The target was a two-component system response regulator from Caulobacter vibrioides.

Target sequence: MPPAVIAVIDDDALVRAAIASLIRSYDYQTIVFASAAEFLATPPEAVSCIVSDLQMPELTGLDLARALHAADGPPLILMTAHSTPSARQDAADAGVRAVLEKPLDPEVLVAVIRDAITDRA

Starting nanobody, numbered sequentially along the chain: QVQLQESGGGTVQPGGSLKLSCSAAPESGVIILAMGWFRQAPGQEREFVAGILLVIPASYYADSVKGRFTISRDNAMNAVYLQMNSVKAEDTAVYYCAAVVIPPGGGARYLAAYWGQGTQVTVSS

Co-folded model of the target and the binder:
Amino acid sequence: MPPAVIAVIDDDALVRAAIASLIRSYDYQTIVFASAAEFLATPPEAVSCIVSDLQMPELTGLDLARALHAADGPPLILMTAHSTPSARQDAADAGVRAVLEKPLDPEVLVAVIRDAITDRA
Amino acid sequence: QVQLQESGGGTVQPGGSLKLSCSAAPESGVIILAMGWFRQAPGQEREFVAGILLVIPASYYADSVKGRFTISRDNAMNAVYLQMNSVKAEDTAVYYCAAVVIPPGGGARYLAAYWGQGTQVTVSS
């Protein structure tokens, strides 16, 4: 059985690589993108879940989440260095499956990914 | 699942302006997430130019065109436009309209891309 594919979107190359490596260590496959625009330009056909940074140039992770939610697309998890009550409310309104604060707890990240994939459809 | 038709290509002088149009005809139940423009010059890989989300007002651009090109959409949601200003020789390419959609139904959600046939833009004196 092929492993689930997790898209990782973060404009910081080192953070992106670290998160992708972490996710792969739990037997997922990853496809990485430096921006939401890059993701939308070459969308993977079979993405099970998207893990995206909130703060990015041009299109934020919240912009992407809102568009995916309105279109009933794949589930999205946001990462942020700073979580506020208003940011959490905006994420909830956008259908975001979880908002995770950096630095990420690996076990929390994987649990949220697993739940997002299981509750899909 | 969506038909795309580009128009507006042609020859323009350096520093000039040109406006491209793309009309979309989605089949019933198809949700268009984003539309945008890509370009391909001879011997080059196709590259992203500009895009726009259709459910929220957000547009995004390749660095090479920021400040010179503007993407917009018709309020009726049947067309997107690329206003090309201050054009340069390196803008010479075939320009493709693209749409990213979510097809209707099923147990799996996935994204699909559809492409127009392309319109030639030539920047020459």

All structures and outcomes below reflect computational prediction, and none was measured experimentally.

## Step 1: L33E, V100Y, R109V

The first three substitutions were together predicted to be severely damaging, leaving no reliable binding pose. In the starting nanobody, Leu33 of CDR1 lay against the target's helical residues Leu40, Ala67 and Leu68, while Arg109 of CDR3 formed a salt bridge with target Asp72. Placing glutamate on a hydrophobic patch and removing that bridge were both plausible causes. Val100 had only grazed the target.

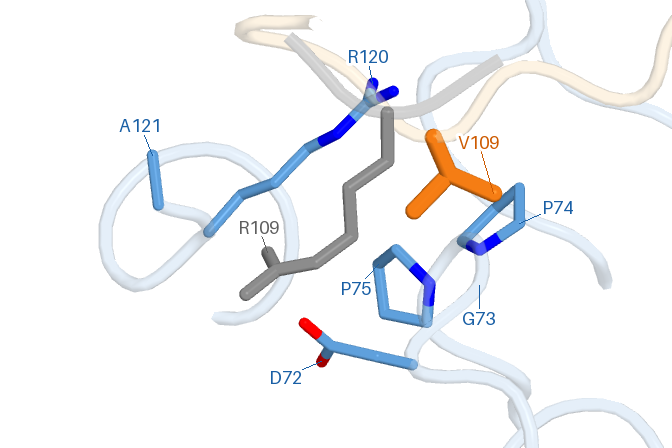
R109V overlaid on the parent pose near Asp72 and Arg120, with the old side chain gray, the new one orange and target residues blue. Here and below, any dashes link polar atoms that lie close in one sampled model; some don't hold up in repeat predictions, and the text doesn't count them.

## Step 2: S59Y, Y60H, I102R, R109Y

This set was also predicted to be highly damaging, and no dependable complex emerged. The parent's Tyr60, in CDR2, had covered target Ala37, Leu40 and Leu59, and its Ile102 had met Ala71. Histidine and arginine probably suited these nonpolar surfaces poorly, and tyrosine at 109 could not form the salt bridge.

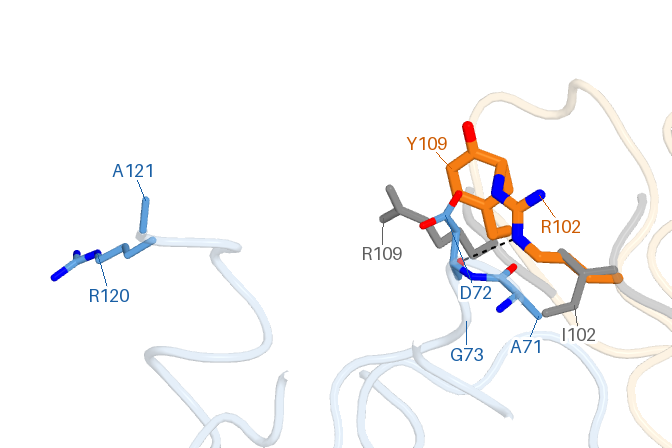
R109Y and I102R beside target Ala71, Asp72 and Arg120.

## Step 3: L33M, Y60F

The prediction for this pair was strongly damaging, with the pose unresolved. Both substitutions preserved hydrophobic character at binder positions touching target Leu40, so shape, or the tyrosine hydroxyl, may have mattered too.

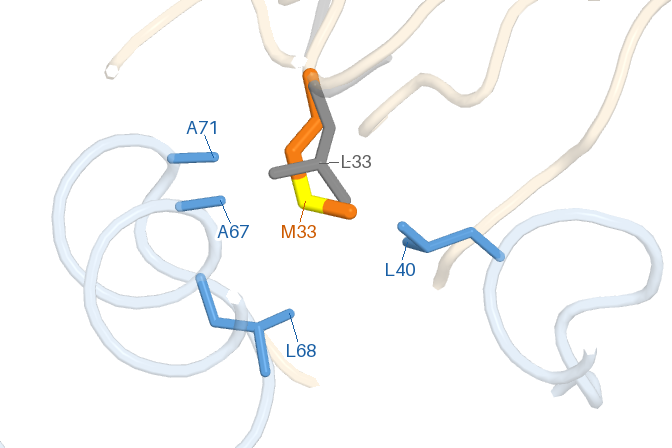
L33M among target Leu40, Ala67, Leu68 and Ala71.

## Step 4: I31T, V55L, V100I, L111D

These substitutions were predicted to be tolerated, offering no gain, and the parent sequence was retained. The binder's Thr31 still met target Ala71, Leu55 shifted from Ala67 and Ala70 to Ala70 and Ala71, and Ile100 reached Leu40. Asp111 gave up the leucine's packing on target Phe39 and Pro43. New contacts, including a backbone hydrogen bond from binder Gly107 to Asp72, may have compensated.

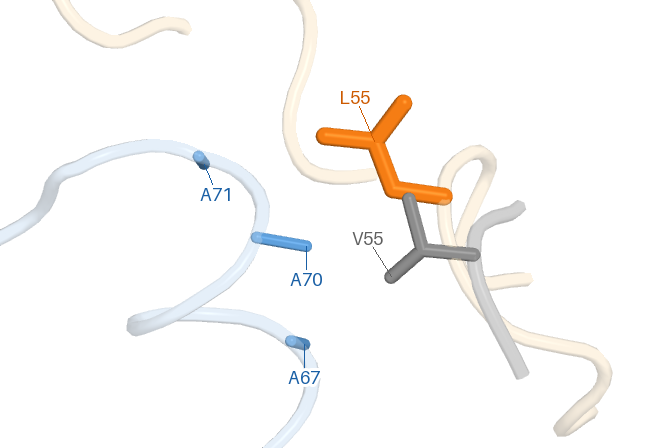
V55L beside target Ala67, Ala70 and Ala71.

## Step 5: L33K, V55A

Severe damage was predicted for this pair, which yielded no credible pose. Lysine brought charge to the hydrophobic site of binder Leu33, and alanine shortened a CDR2 side chain that had rested on target Ala67 and Ala70. Either could have loosened the packing.

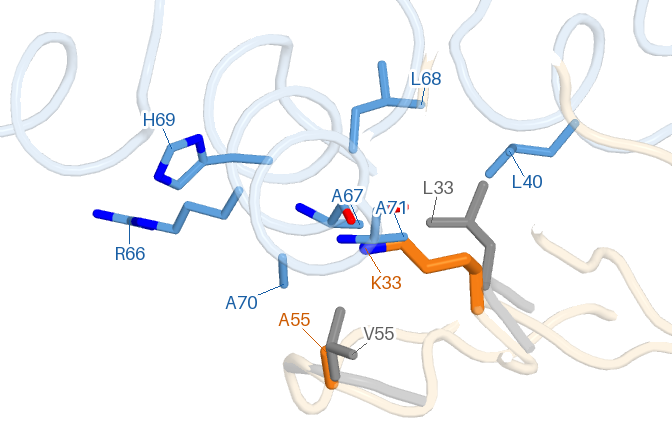
L33K and V55A overlaid on the parent pose near target Leu40, Ala67 and Ala70.

## Step 6: L53G, I102N, Y110F

This combination was predicted to be very damaging, and the nanobody could not be reliably placed. Glycine removed the CDR2 side chain that had contacted target Leu59 and Ala67, while asparagine put a polar group by Ala71. These seemed likelier causes than the change to Tyr110, which only brushed target Glu45.

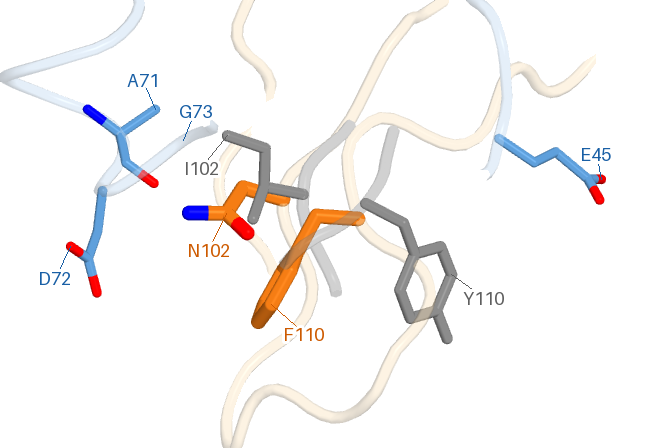
Y110F and I102N overlaid on the parent pose near target Glu45 and Ala71.

## Step 7: I31L, V55I, Y60I, Y110I

Taken together, these were predicted to be severely damaging, giving no trustworthy pose. All the new side chains were hydrophobic, but isoleucine at binder position 60 lacked the broad ring that had spanned target Ala37, Leu40 and Leu59, one possible explanation.

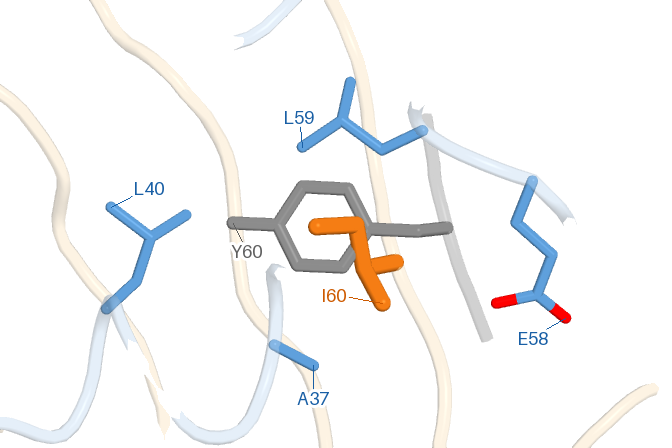
Y60I near target Ala37, Leu40 and Leu59.

## Step 8: A108R, A113Q

These CDR3 substitutions were predicted to be strongly advantageous, and the variant became the parent sequence. Neither alanine had made a persistent contact, nor did Arg108. Gln113, however, lay against target Pro43 and hydrogen-bonded to the backbone of Ala41, and binder Leu111 gained a main-chain hydrogen bond with Glu45. Glutamine's reach and amide group offered a likely explanation, although its effect was not isolated.

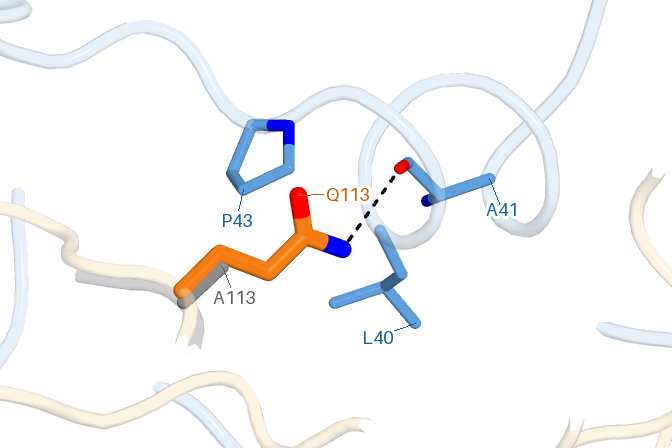
A113Q beside target Leu40, Ala41 and Pro43.

## Step 9: L33R, R109A, L111T

Relative to the new parent, this step was predicted to be highly damaging, with no convincing pose. Arginine introduced charge at the binder's hydrophobic position 33. Alanine removed Arg109, now lying along target Gly73 and Pro74, and threonine offered less nonpolar surface to Phe39 and Pro43.

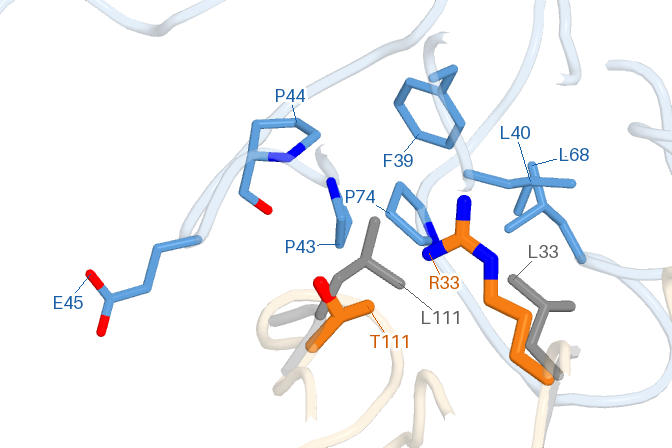
L33R and L111T overlaid on the parent pose near target Phe39, Leu40, Pro43 and Leu68.

## Step 10: V55P, Y60L, V100P, R109V

The outcome predicted here was again severely damaging, and the pose was indeterminate. Prolines may have distorted CDR2 and CDR3, where the valines had touched target Ala67, Ala70 and Pro43. The binder also lost the Tyr60 ring and the arginine that hydrogen-bonded to the backbone of target Gly73.

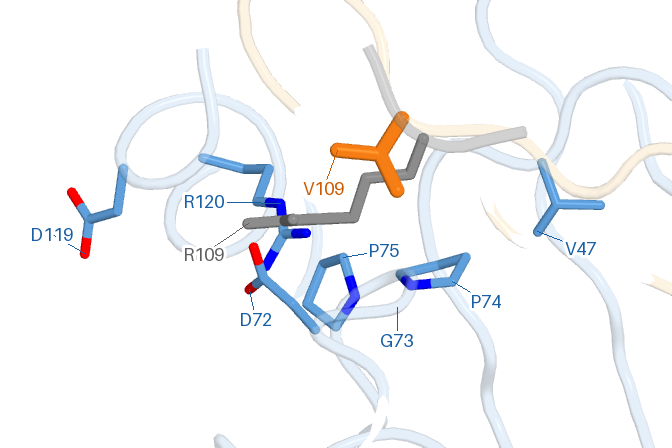
R109V near target Asp72, Gly73 and Pro74.

## Step 11: L33F, R109K, Y110E, L111S

This group was predicted to be strongly damaging and produced no reliable complex. Phenylalanine may have crowded the site of binder Leu33, and lysine kept the charge of Arg109 without its hydrogen-bonding geometry. Glutamate and serine replaced residues that had lain against the target's Ala46, Phe39 and Pro43.

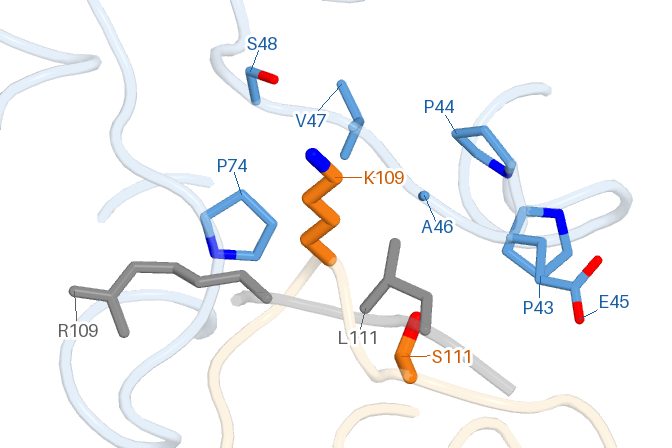
R109K and L111S overlaid on the parent pose near target Pro43, Glu45 and Pro74.

## Step 12: S59G, I102V, P104R, Y110D

These substitutions were predicted to be advantageous and were carried forward. Binder Val102 kept the contact with target Ala71, Asp110 met Glu45 instead of Ala46, Gly59 remained marginal and Arg104 had no lasting partner. Binder Leu53 and Leu111 gained packing on Leu40 and Pro74, respectively, but framework Lys66 lost its salt bridge with target Glu58, and Leu111 its backbone hydrogen bond. This mixed exchange did not clearly explain the gain.

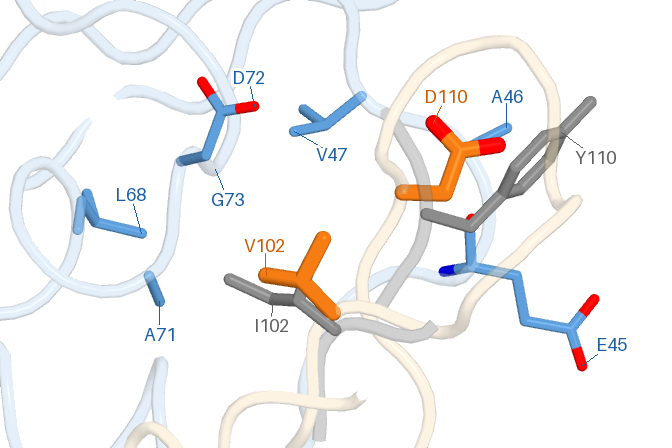
I102V and Y110D near target Glu45, Ala46 and Ala71.

## Step 13: I31Y, L33D, L53R, R109Y

A heavily damaging effect was predicted, and no dependable pose remained. Charges replaced the binder's Leu33 and Leu53, both of which had contacted target Leu40 and Ala67, probably disrupting the hydrophobic centre. Tyrosine also removed the salt bridge that Arg109 again made with target Asp72.

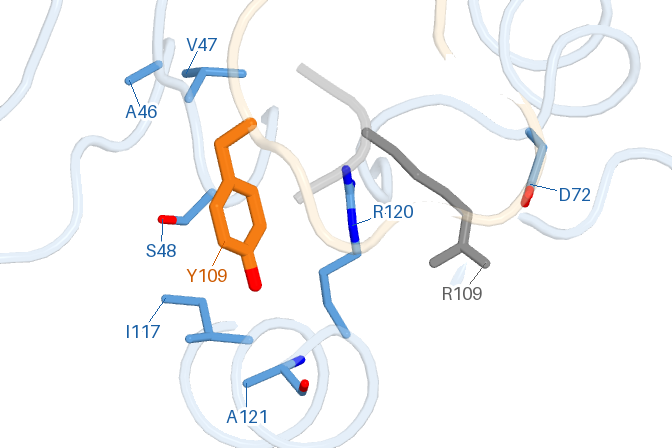
R109Y overlaid on the parent pose near target Val47, Asp72 and Arg120.

## Step 14: L33I, V102A, D110N, L111A

This set was predicted to be severely damaging, leaving the pose uncertain. Isoleucine branches closer to the backbone than leucine and may have fitted binder position 33 poorly. The alanines also reduced the surface offered to target Ala71 and to Phe39, Pro43 and Pro74.

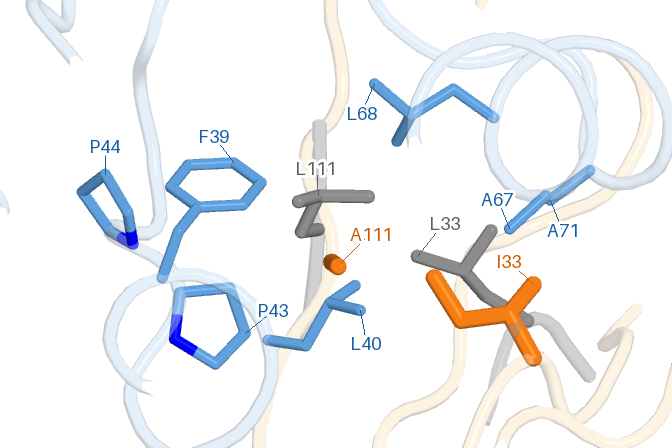
L33I and L111A near target Phe39, Leu40, Pro43 and Leu68.

## Step 15: I31T, L54I, R108A, D110Y

The combination was predicted to be tolerated but no better, so the parent sequence stood. Binder Thr31 retained its contact with target Ala71, and Tyr110 returned to Ala46. Ala108 lost a backbone hydrogen bond to target Arg120. The binder's Lys66 regained its salt bridge while Arg109 lost its own, changes that may have cancelled.

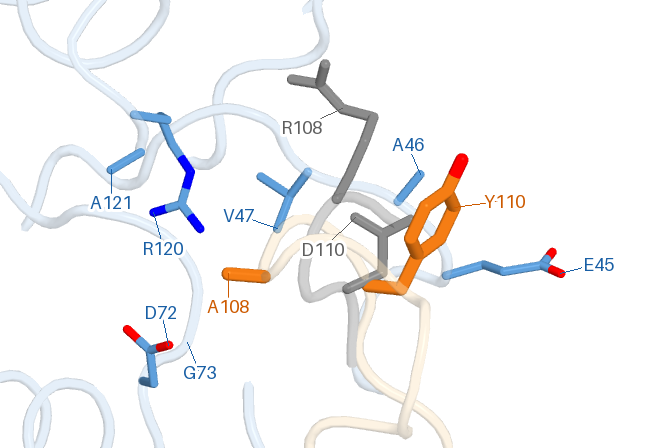
D110Y and R108A near target Glu45, Ala46 and Arg120.

## Step 16: I31W, L33M, V102A

These substitutions were predicted to be damaging, although a pose persisted. Binder Trp31 extended to target Ala70, Met33 added Ala71 to the leucine's partners, and Ala102 still touched Ala71. The contacts did not explain the decline, and touching more residues evidently did not ensure a better fit.

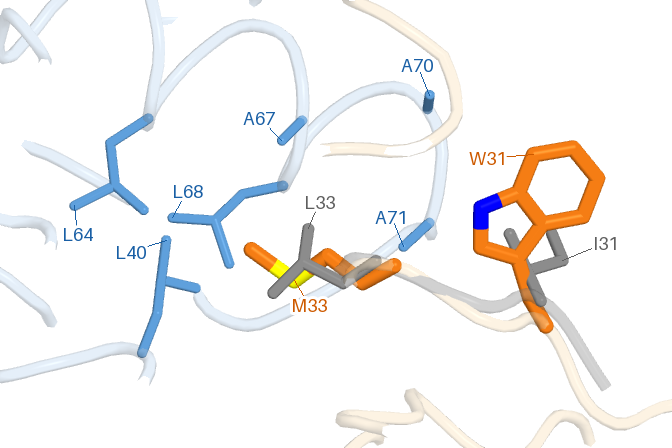
L33M and I31W near target Leu40, Leu68, Ala70 and Ala71.

## Step 17: I31T, L54I, P103I

This step was predicted to be advantageous, and its substitutions were kept. Binder Thr31 still met target Ala71, while positions 54 and 103 made no sustained contact before or after. Binder Val102 reached Gly73, Arg104 reached Asp72 and Lys66 recovered its bridge to Glu58, although Phe48 and Asp110 lost contacts. Because I31T and L54I had appeared in a neutral step, removing Pro103 may have helped CDR3 settle, but this was not tested alone.

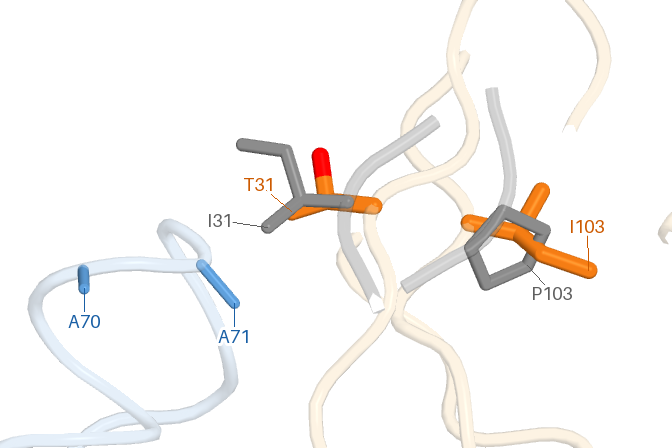
I31T and P103I near target Ala70 and Ala71.

## The resulting design

The best design combined steps 8, 12 and 17 and was predicted to be far superior to the starting nanobody, with a confidently modelled interface.

Final sequence: QVQLQESGGGTVQPGGSLKLSCSAAPESGVTILAMGWFRQAPGQEREFVAGILIVIPAGYYADSVKGRFTISRDNAMNAVYLQMNSVKAEDTAVYYCAAVVVIRGGGRRDLAQYWGQGTQVTVSS

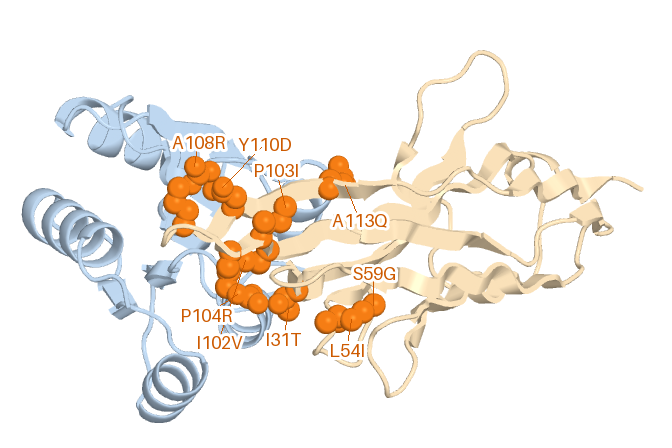
The final complex, with the target pale blue, the binder pale orange and side chains differing from the start shown as orange spheres.

The predictions favored hydrophobic coverage of the target's Leu40, Leu59, Ala67 and Leu68 by the binder's Leu33, Leu53 and Tyr60, flanked by Val55 and by compact residues at 31 and 102 against Ala71. Leu111 covered target Phe39, Pro43 and Pro74, although one variant tolerated its loss. Around this centre, they favored polar side chains with reach: Gln113 for the backbone of target Ala41, Arg109 for Asp72 and Lys66 for Glu58.

Every variant that replaced binder Leu33, Leu53, Tyr60 or Arg109 fared worse, though always alongside other substitutions. The predictions therefore favored preserving these residues, avoiding charge or altered shape in the hydrophobic centre, and seeking gains at its edge, chiefly in CDR3.